Nanobody design against a Chloroflexota death-on-curing toxin

The target is a death-on-curing family toxin of a type II toxin-antitoxin system from Chloroflexota, possibly a single domain of the protein: MPSNDSKPIHALSASDLYNLNDAVTEGHTFVRDLHLLNSAARRPNQVVFGEVQYPTLVEKAAVLLHSLAYHHLFADGNKRTAALGAALFLERNDHRLTWDEATARAFILEIAQGELDVPQIAERLARWIAPREEES

The starting binder is a nanobody (VHH) of 118 residues: QVQLVESGGGLVQAGGSLRLSCAASGSISSVIQMGWYRQAPGKERELVAAINVRSGRTYYADSVKGRFTISRDNAKNTVYLQMNSLKPEDTAVYYCAAIRRYSMPQYWGQGTQVTVSS

Co-folded model of the target and the binder:
Amino acid sequence: MPSNDSKPIHALSASDLYNLNDAVTEGHTFVRDLHLLNSAARRPNQVVFGEVQYPTLVEKAAVLLHSLAYHHLFADGNKRTAALGAALFLERNDHRLTWDEATARAFILEIAQGELDVPQIAERLARWIAPREEES
Amino acid sequence: QVQLVESGGGLVQAGGSLRLSCAASGSISSVIQMGWYRQAPGKERELVAAINVRSGRTYYADSVKGRFTISRDNAKNTVYLQMNSLKPEDTAVYYCAAIRRYSMPQYWGQGTQVTVSS
Repeated sequence: MPSNDSKPIHALSASDLYNLNDAVTEGHTFVRDLHLLNSAARRPNQVVFGEVQYPTLVEKAAVLLHSLAYHHLFADGNKRTAALGAALFLERNDHRLTWDEATARAFILEIAQGELDVPQIAERLARWIAPREEES
Repeated sequence: QVQLVESGGGLVQAGGSLRLSCAASGSISSVIQMGWYRQAPGKERELVAAINVRSGRTYYADSVKGRFTISRDNAKNTVYLQMNSLKPEDTAVYYCAAIRRYSMPQYWGQGTQVTVSS
């Protein structure tokens, strides 16, 4: 029988994030800080002293988005990688982002400029998350 | 399980040149990026130059563009950093680093000191 966290949430690997940046930069991917890249991949499912740090899907997506947009993990394409990373993360977990490109770009720019923390990102992001049709 | 061995550091006068070498061994078939980082005392480690192993494309930090050249000898699995027109600001410990595909582990050499005197 499953516990409160019985449905595993499928994280993106550091390799997944690398490949997203590779796609948006058309093969010009360079990791500036691999420690931060690996941290971005692990943070959504981070457990500290038995406590899940980001328990909801929205909070996990928010911390991923923050990690990719605010920290300069790659030499280029960080904001576009953040948008695609959040979208791919949610799709792997039976949800989709409903935001349009202009809305996403503006929101991610606020994150990149340090204007939002993870709880604020999660609150805003929740407005654009919907179940995928087969899973609703 | 990638080992990295740096060589070529030392003391040089401003305007001089040095060539750093980094030989990779071990589980190297999945290495996707190799490069050089540097860390001056009291400062954060920064990426200086990198090369994509598959494509051969290169990256340079703005502070070294036009002065430093990264290259790779595929047969020897060795990466070189040619450092020309050296400045006192280039003084740092230079670390070779490699990233493997799967899981994206990063491997570091022990570092080599570069000191540029005025």

The site combines a target loop that includes His28, Phe30, Val31 and Arg32 with a helical surface around Tyr18 and Leu34. In the starting model, the binder's CDR2 lies mainly against the loop, CDR3 lies mainly against the helices, and CDR1 touches both. Numbering is sequential along each chain and follows no antibody scheme. All structures and outcomes here come from computational prediction, and none is measured. Each variant is built on, and compared with, the current lead, meaning the best design so far.

The first variant carries Q106M in CDR3, where the binder's Gln106 rests against target Leu34. The modelled interface deteriorates. The variant cannot be placed reliably on the target, so the contacts of the methionine are unknown. A hydrophobic side chain might seem a natural partner for leucine, but the polar amide of glutamine may matter at this position.

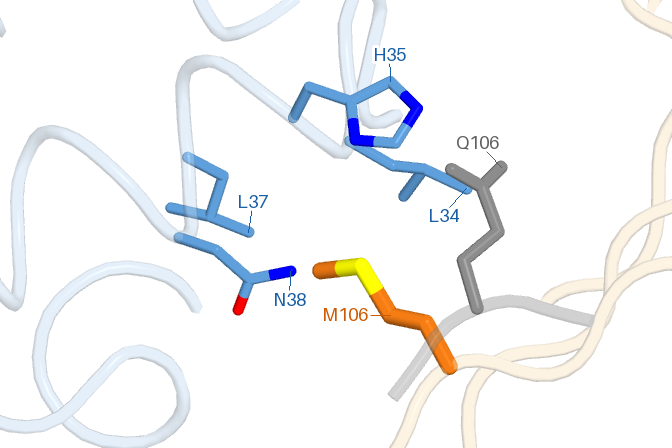
Q106M is shown with target Leu34, His35, Leu37 and Asn38, with the old side chain in gray, the new one in orange and the target's residues in blue. In every panel, a dashed line is a polar contact in that particular model; only those that persist from model to model count as bonds in the text.

Y59R changes a CDR2 tyrosine that lies against target Phe30 and Ala75. Relative to the starting design, the modelled interface deteriorates, and the position of the binder becomes uncertain. A flat aromatic ring probably suits these nonpolar neighbours better than a flexible, charged arginine does.

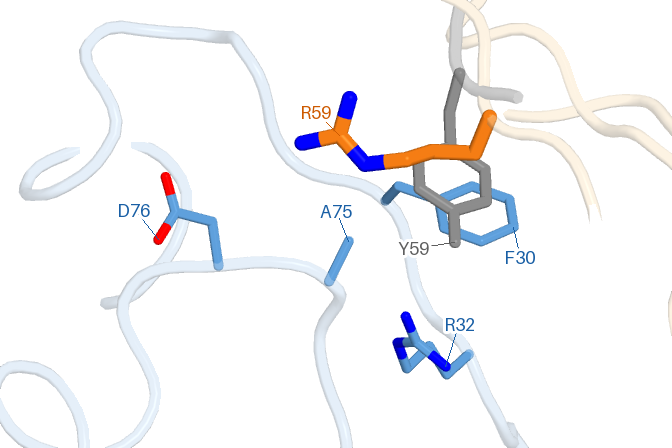
Y59R is shown with target Phe30, Arg32, Ala75 and Asp76.

In CDR1, I32N replaces an isoleucine that contacts target Tyr18. This substitution makes the modelled interface deteriorate and leaves no dependable structure to inspect. Asparagine offers much less nonpolar surface, so a likely cost is the loss of hydrophobic contact with the tyrosine ring.

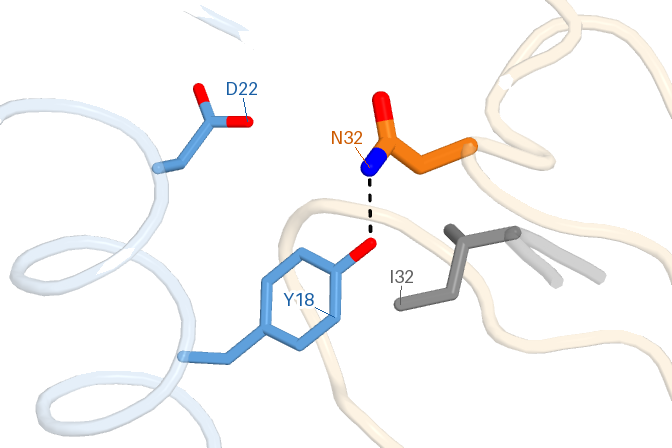
I32N appears beside target Tyr18 and Asp22.

R57S alters a CDR2 arginine that both touches target His28 and forms a hydrogen bond with it. The modelled interface improves, and this variant becomes the current lead. Ser57 keeps both interactions with His28 and also meets target Phe30, while the binder's Asn52 gains a hydrogen bond to the backbone of target Thr29. The smaller side chain plausibly lets CDR2 settle closer to the target loop.

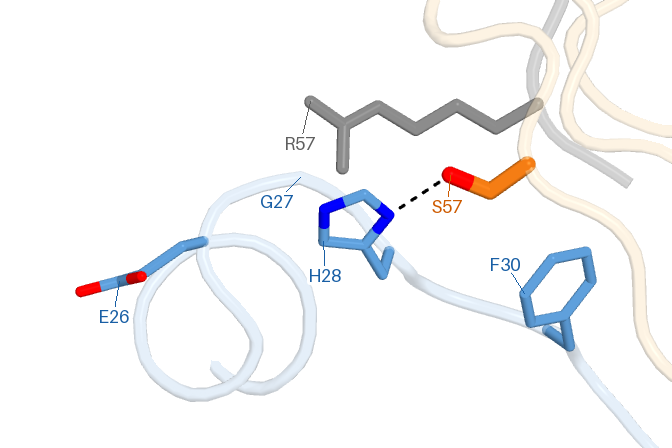
R57S is drawn with target Glu26, Gly27, His28 and Phe30.

The next variant adds I99W in CDR3, where Ile99 sits against target Val31 and Leu34. The modelled interface deteriorates sharply, and the prediction gives no trustworthy arrangement of the two chains. Both side chains are hydrophobic, so the likely problem is size: an indole ring may not fit where isoleucine does.

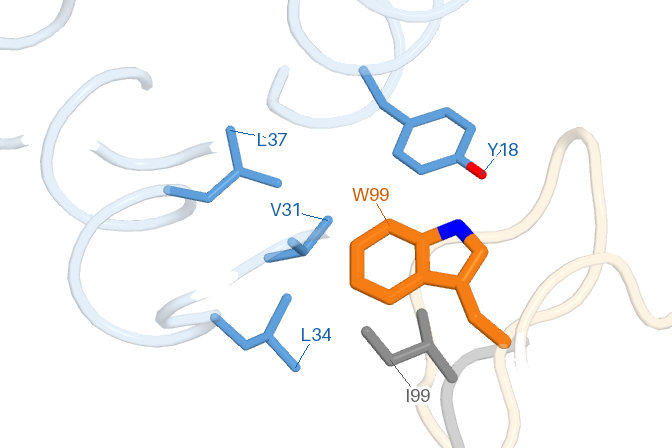
I99W is shown among target Tyr18, Val31, Leu34 and Leu37.

In the current lead, Asn52 of CDR2 hydrogen-bonds to the backbone of target Gly27 and Thr29 and leans on target Phe30. With N52T, the modelled interface deteriorates greatly. No new contacts can be assigned with confidence. Threonine is also polar, but its shorter, branched side chain probably cannot reach the backbone groups that the amide does.

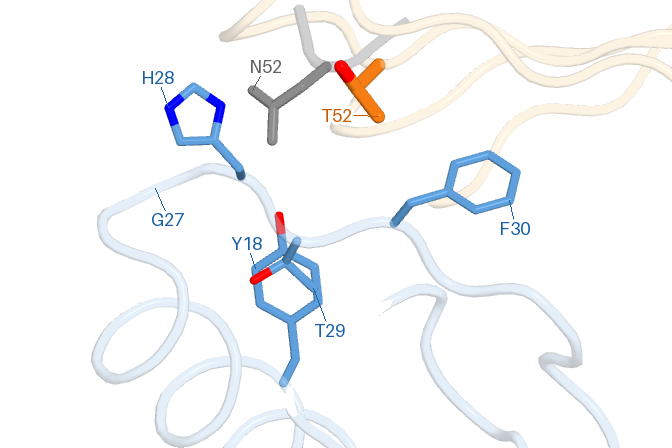
N52T is shown with target Tyr18 and the loop from Gly27 to Phe30.

N52D exchanges the same asparagine, with its bonds to the target backbone, for aspartate. The result is a large deterioration of the modelled interface, again without a reliable placement. The two residues are almost identical in shape, which points to chemistry as the cause. Aspartate adds a negative charge and lacks the amide group that can donate hydrogen bonds to backbone carbonyls.

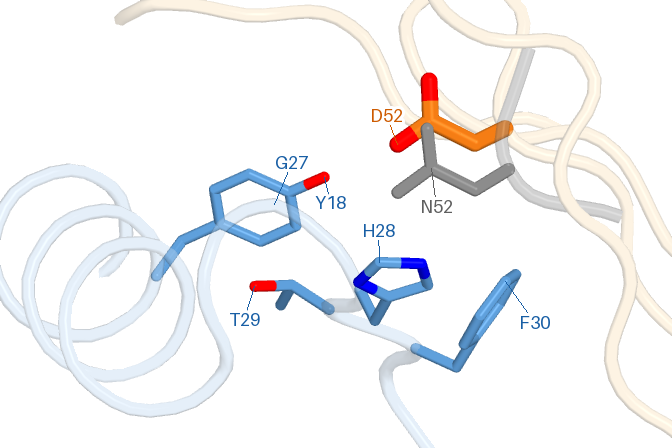
N52D appears with target Tyr18, Gly27, His28, Thr29 and Phe30.

Q106V returns to the CDR3 glutamine that contacts target Leu34. Here the modelled interface deteriorates severely, and the complex is too uncertain to show what valine touches. Valine may be too short, but the longer methionine also did poorly on the starting design. Together they suggest that the position needs the polarity of glutamine, perhaps along with its reach.

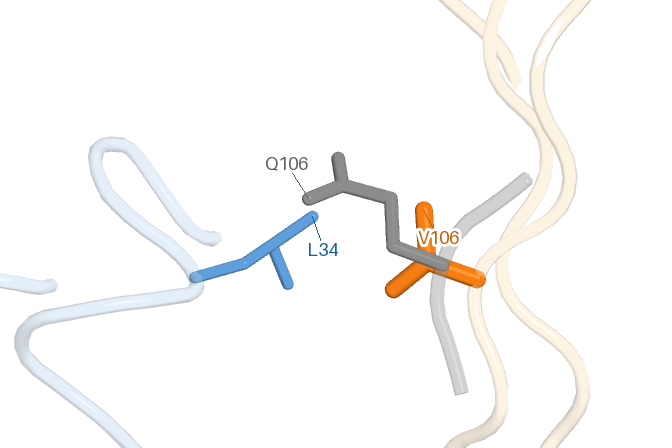
Q106V is drawn next to target Leu34.

N52Y puts tyrosine in place of the binder asparagine that engages target Gly27, Thr29 and Phe30. The modelled interface deteriorates by a wide margin, with no credible docking of the binder. A bulky ring probably crowds the loop and forfeits the backbone hydrogen bonds. All three replacements remove the amide, which is the simplest explanation for their shared outcome.

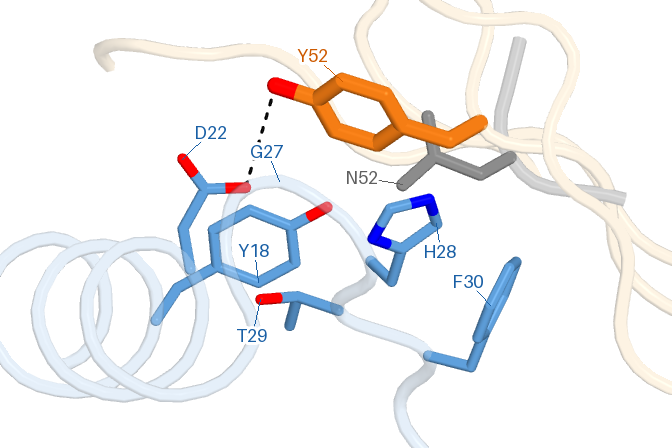
N52Y is shown with target Tyr18, Asp22 and the loop from Gly27 to Phe30.

T58L changes a CDR2 threonine that only grazes target Phe30. The modelled interface improves greatly, and the current lead now carries R57S and T58L. Leu58 makes just as little contact with Phe30, but the binder's framework residue Tyr37 gains a hydrogen bond to the backbone of target Val31. The leucine's own contacts do not explain the gain, which may come from a shift in how the nanobody sits on the loop.

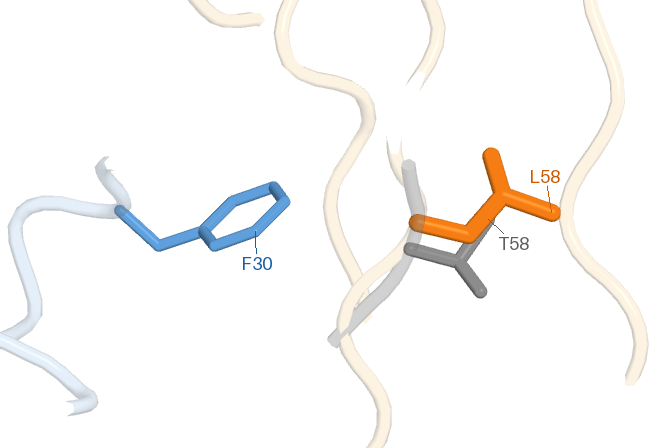
T58L appears beside target Phe30.

In CDR3, Y102M replaces a tyrosine in marginal contact with target Ser15. The modelled interface is essentially unchanged, so the current lead keeps Tyr102. Methionine brushes Ser15 just as lightly, which suggests that neither side chain contributes much to the interface.

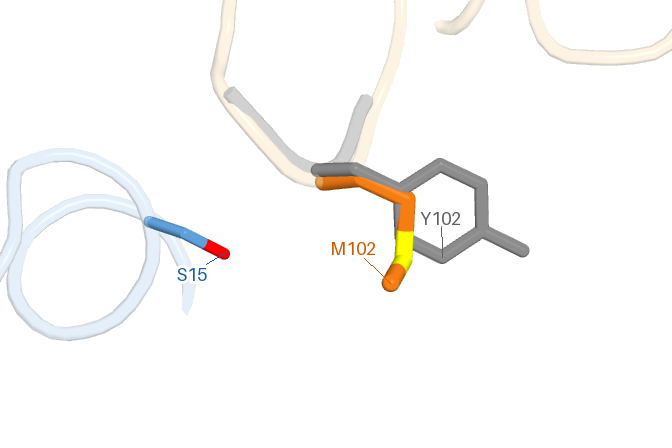
Y102M is shown next to target Ser15.

I32Y revisits the CDR1 isoleucine lying against target Tyr18. A large deterioration of the modelled interface follows. Tyr32 still contacts Tyr18, so the contacts alone do not account for it. Taken with I32N, the result suggests a preference for a compact aliphatic side chain, with asparagine too polar and tyrosine perhaps too large.

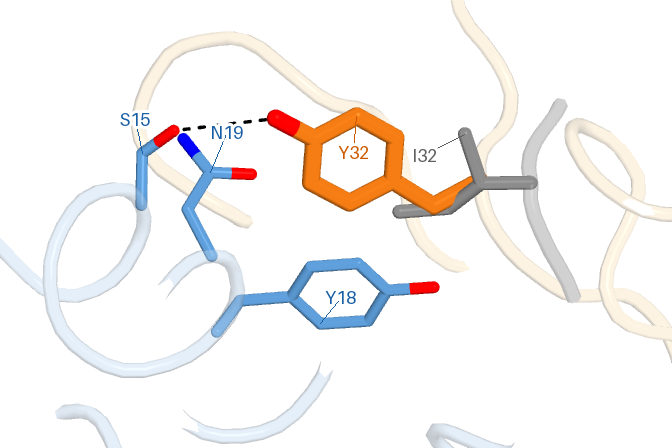
I32Y is drawn with target Ser15, Tyr18 and Asn19.

S57R restores the original arginine, now alongside Leu58, in place of a serine that hydrogen-bonds to target His28 and touches both His28 and Phe30. The modelled interface deteriorates. Arginine retains the interactions with His28 but loses the contact with Phe30. This mirrors R57S and indicates that serine's advantage holds with either threonine or leucine next to it.

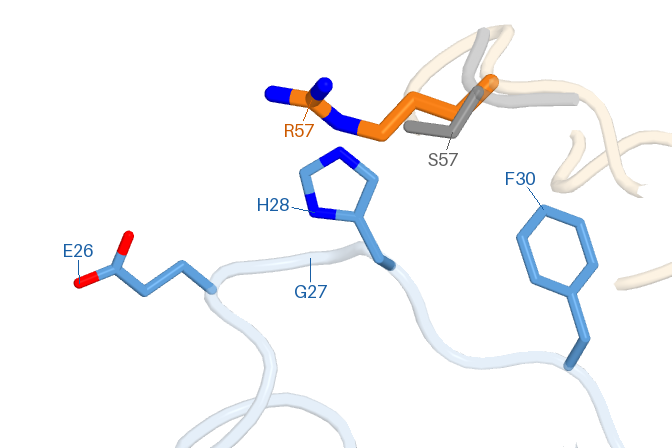
S57R is shown with target Glu26, Gly27, His28 and Phe30.

S57E places glutamate at the same binder position, where serine meets target His28 and Phe30. This time the modelled interface deteriorates steeply. Glu57 keeps the hydrogen bond to His28 and touches both rings, so no lost contact explains the result. Since arginine also fares worse than serine, a long, charged side chain may be hard to accommodate this close to the loop.

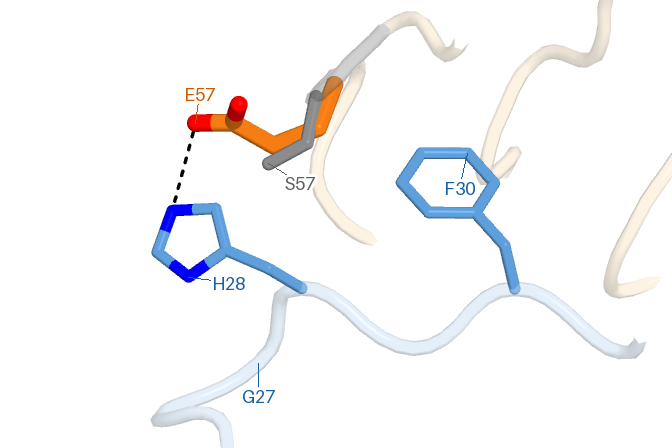
S57E appears with target Gly27, His28 and Phe30.

P105K changes a CDR3 proline that makes only glancing contact with target Leu34. The modelled interface improves, and the substitution joins the current lead. Lys105 likewise scarcely reaches Leu34. Its binder neighbour Met104 gives up its own contact with Leu34 and regains a backbone hydrogen bond to target Asn38, which was present at the start but missing from the previous lead. Removing proline's constraint on the backbone may let CDR3 adjust, so the gain need not come from lysine's charge.

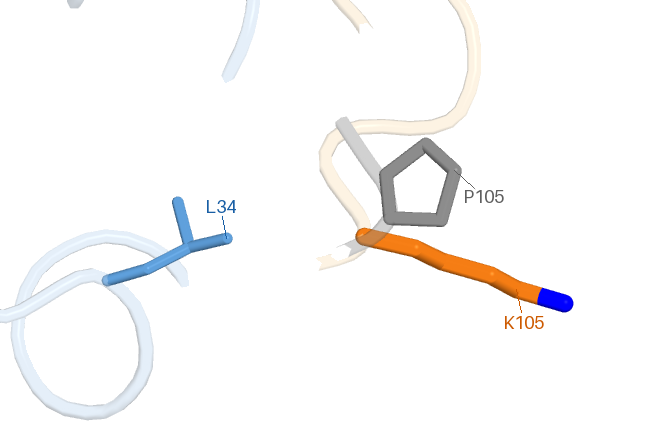
P105K is drawn beside target Leu34.

The best design overall carries R57S, T58L and P105K. Its modelled interface is greatly improved over the start and is predicted with confidence.

Final sequence: QVQLVESGGGLVQAGGSLRLSCAASGSISSVIQMGWYRQAPGKERELVAAINVRSGSLYYADSVKGRFTISRDNAKNTVYLQMNSLKPEDTAVYYCAAIRRYSMKQYWGQGTQVTVSS

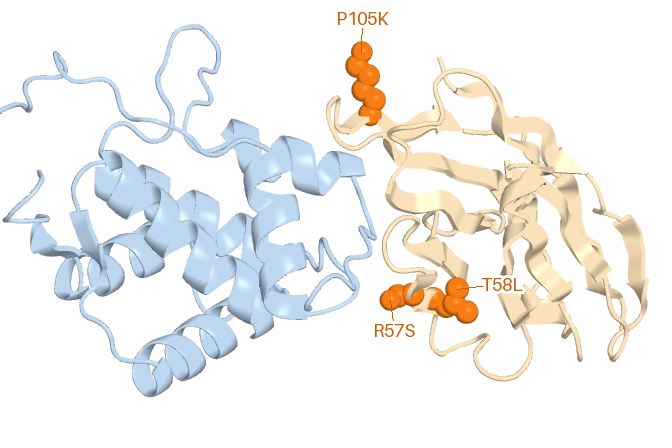
The whole final complex is shown with the target in pale blue, the binder in pale orange and the side chains that differ from the start as orange spheres.

Against this target, the predictions favor a binder that forms hydrogen bonds along the loop backbone from Gly27 to Arg32. In the final model, binder Asn52 bonds to target Gly27 and Thr29, binder Ser55 to Gly27, binder Gln33 to Val31, and binder Tyr37 to Val31 and Arg32. Target Phe30 is surrounded by binder Gln33, Ala50, Asn52, Ser57 and Tyr59, while binder Leu47 rests on target Arg32. Among the residues tried, this part of the binder does best with an amide at 52, a small neutral side chain at 57, leucine at 58 and an aromatic ring at 59.

On the helical surface, the predictions favor compact aliphatic residues at binder positions 32 and 99, facing target Tyr18 and the Val31 and Leu34 pair respectively, and glutamine at 106 beside Leu34. Binder Met104 covers target Ala14, Ser15 and Tyr18, and binder Arg101 hydrogen-bonds to target Asn19, though neither position is varied here. Lysine is preferred to proline at 105 and, like Leu58, appears to act indirectly. The changes to avoid are large rings at 32 or 99, asparagine at 32, loss of the amide at 52 or 106, and long, charged side chains at 57 or 59.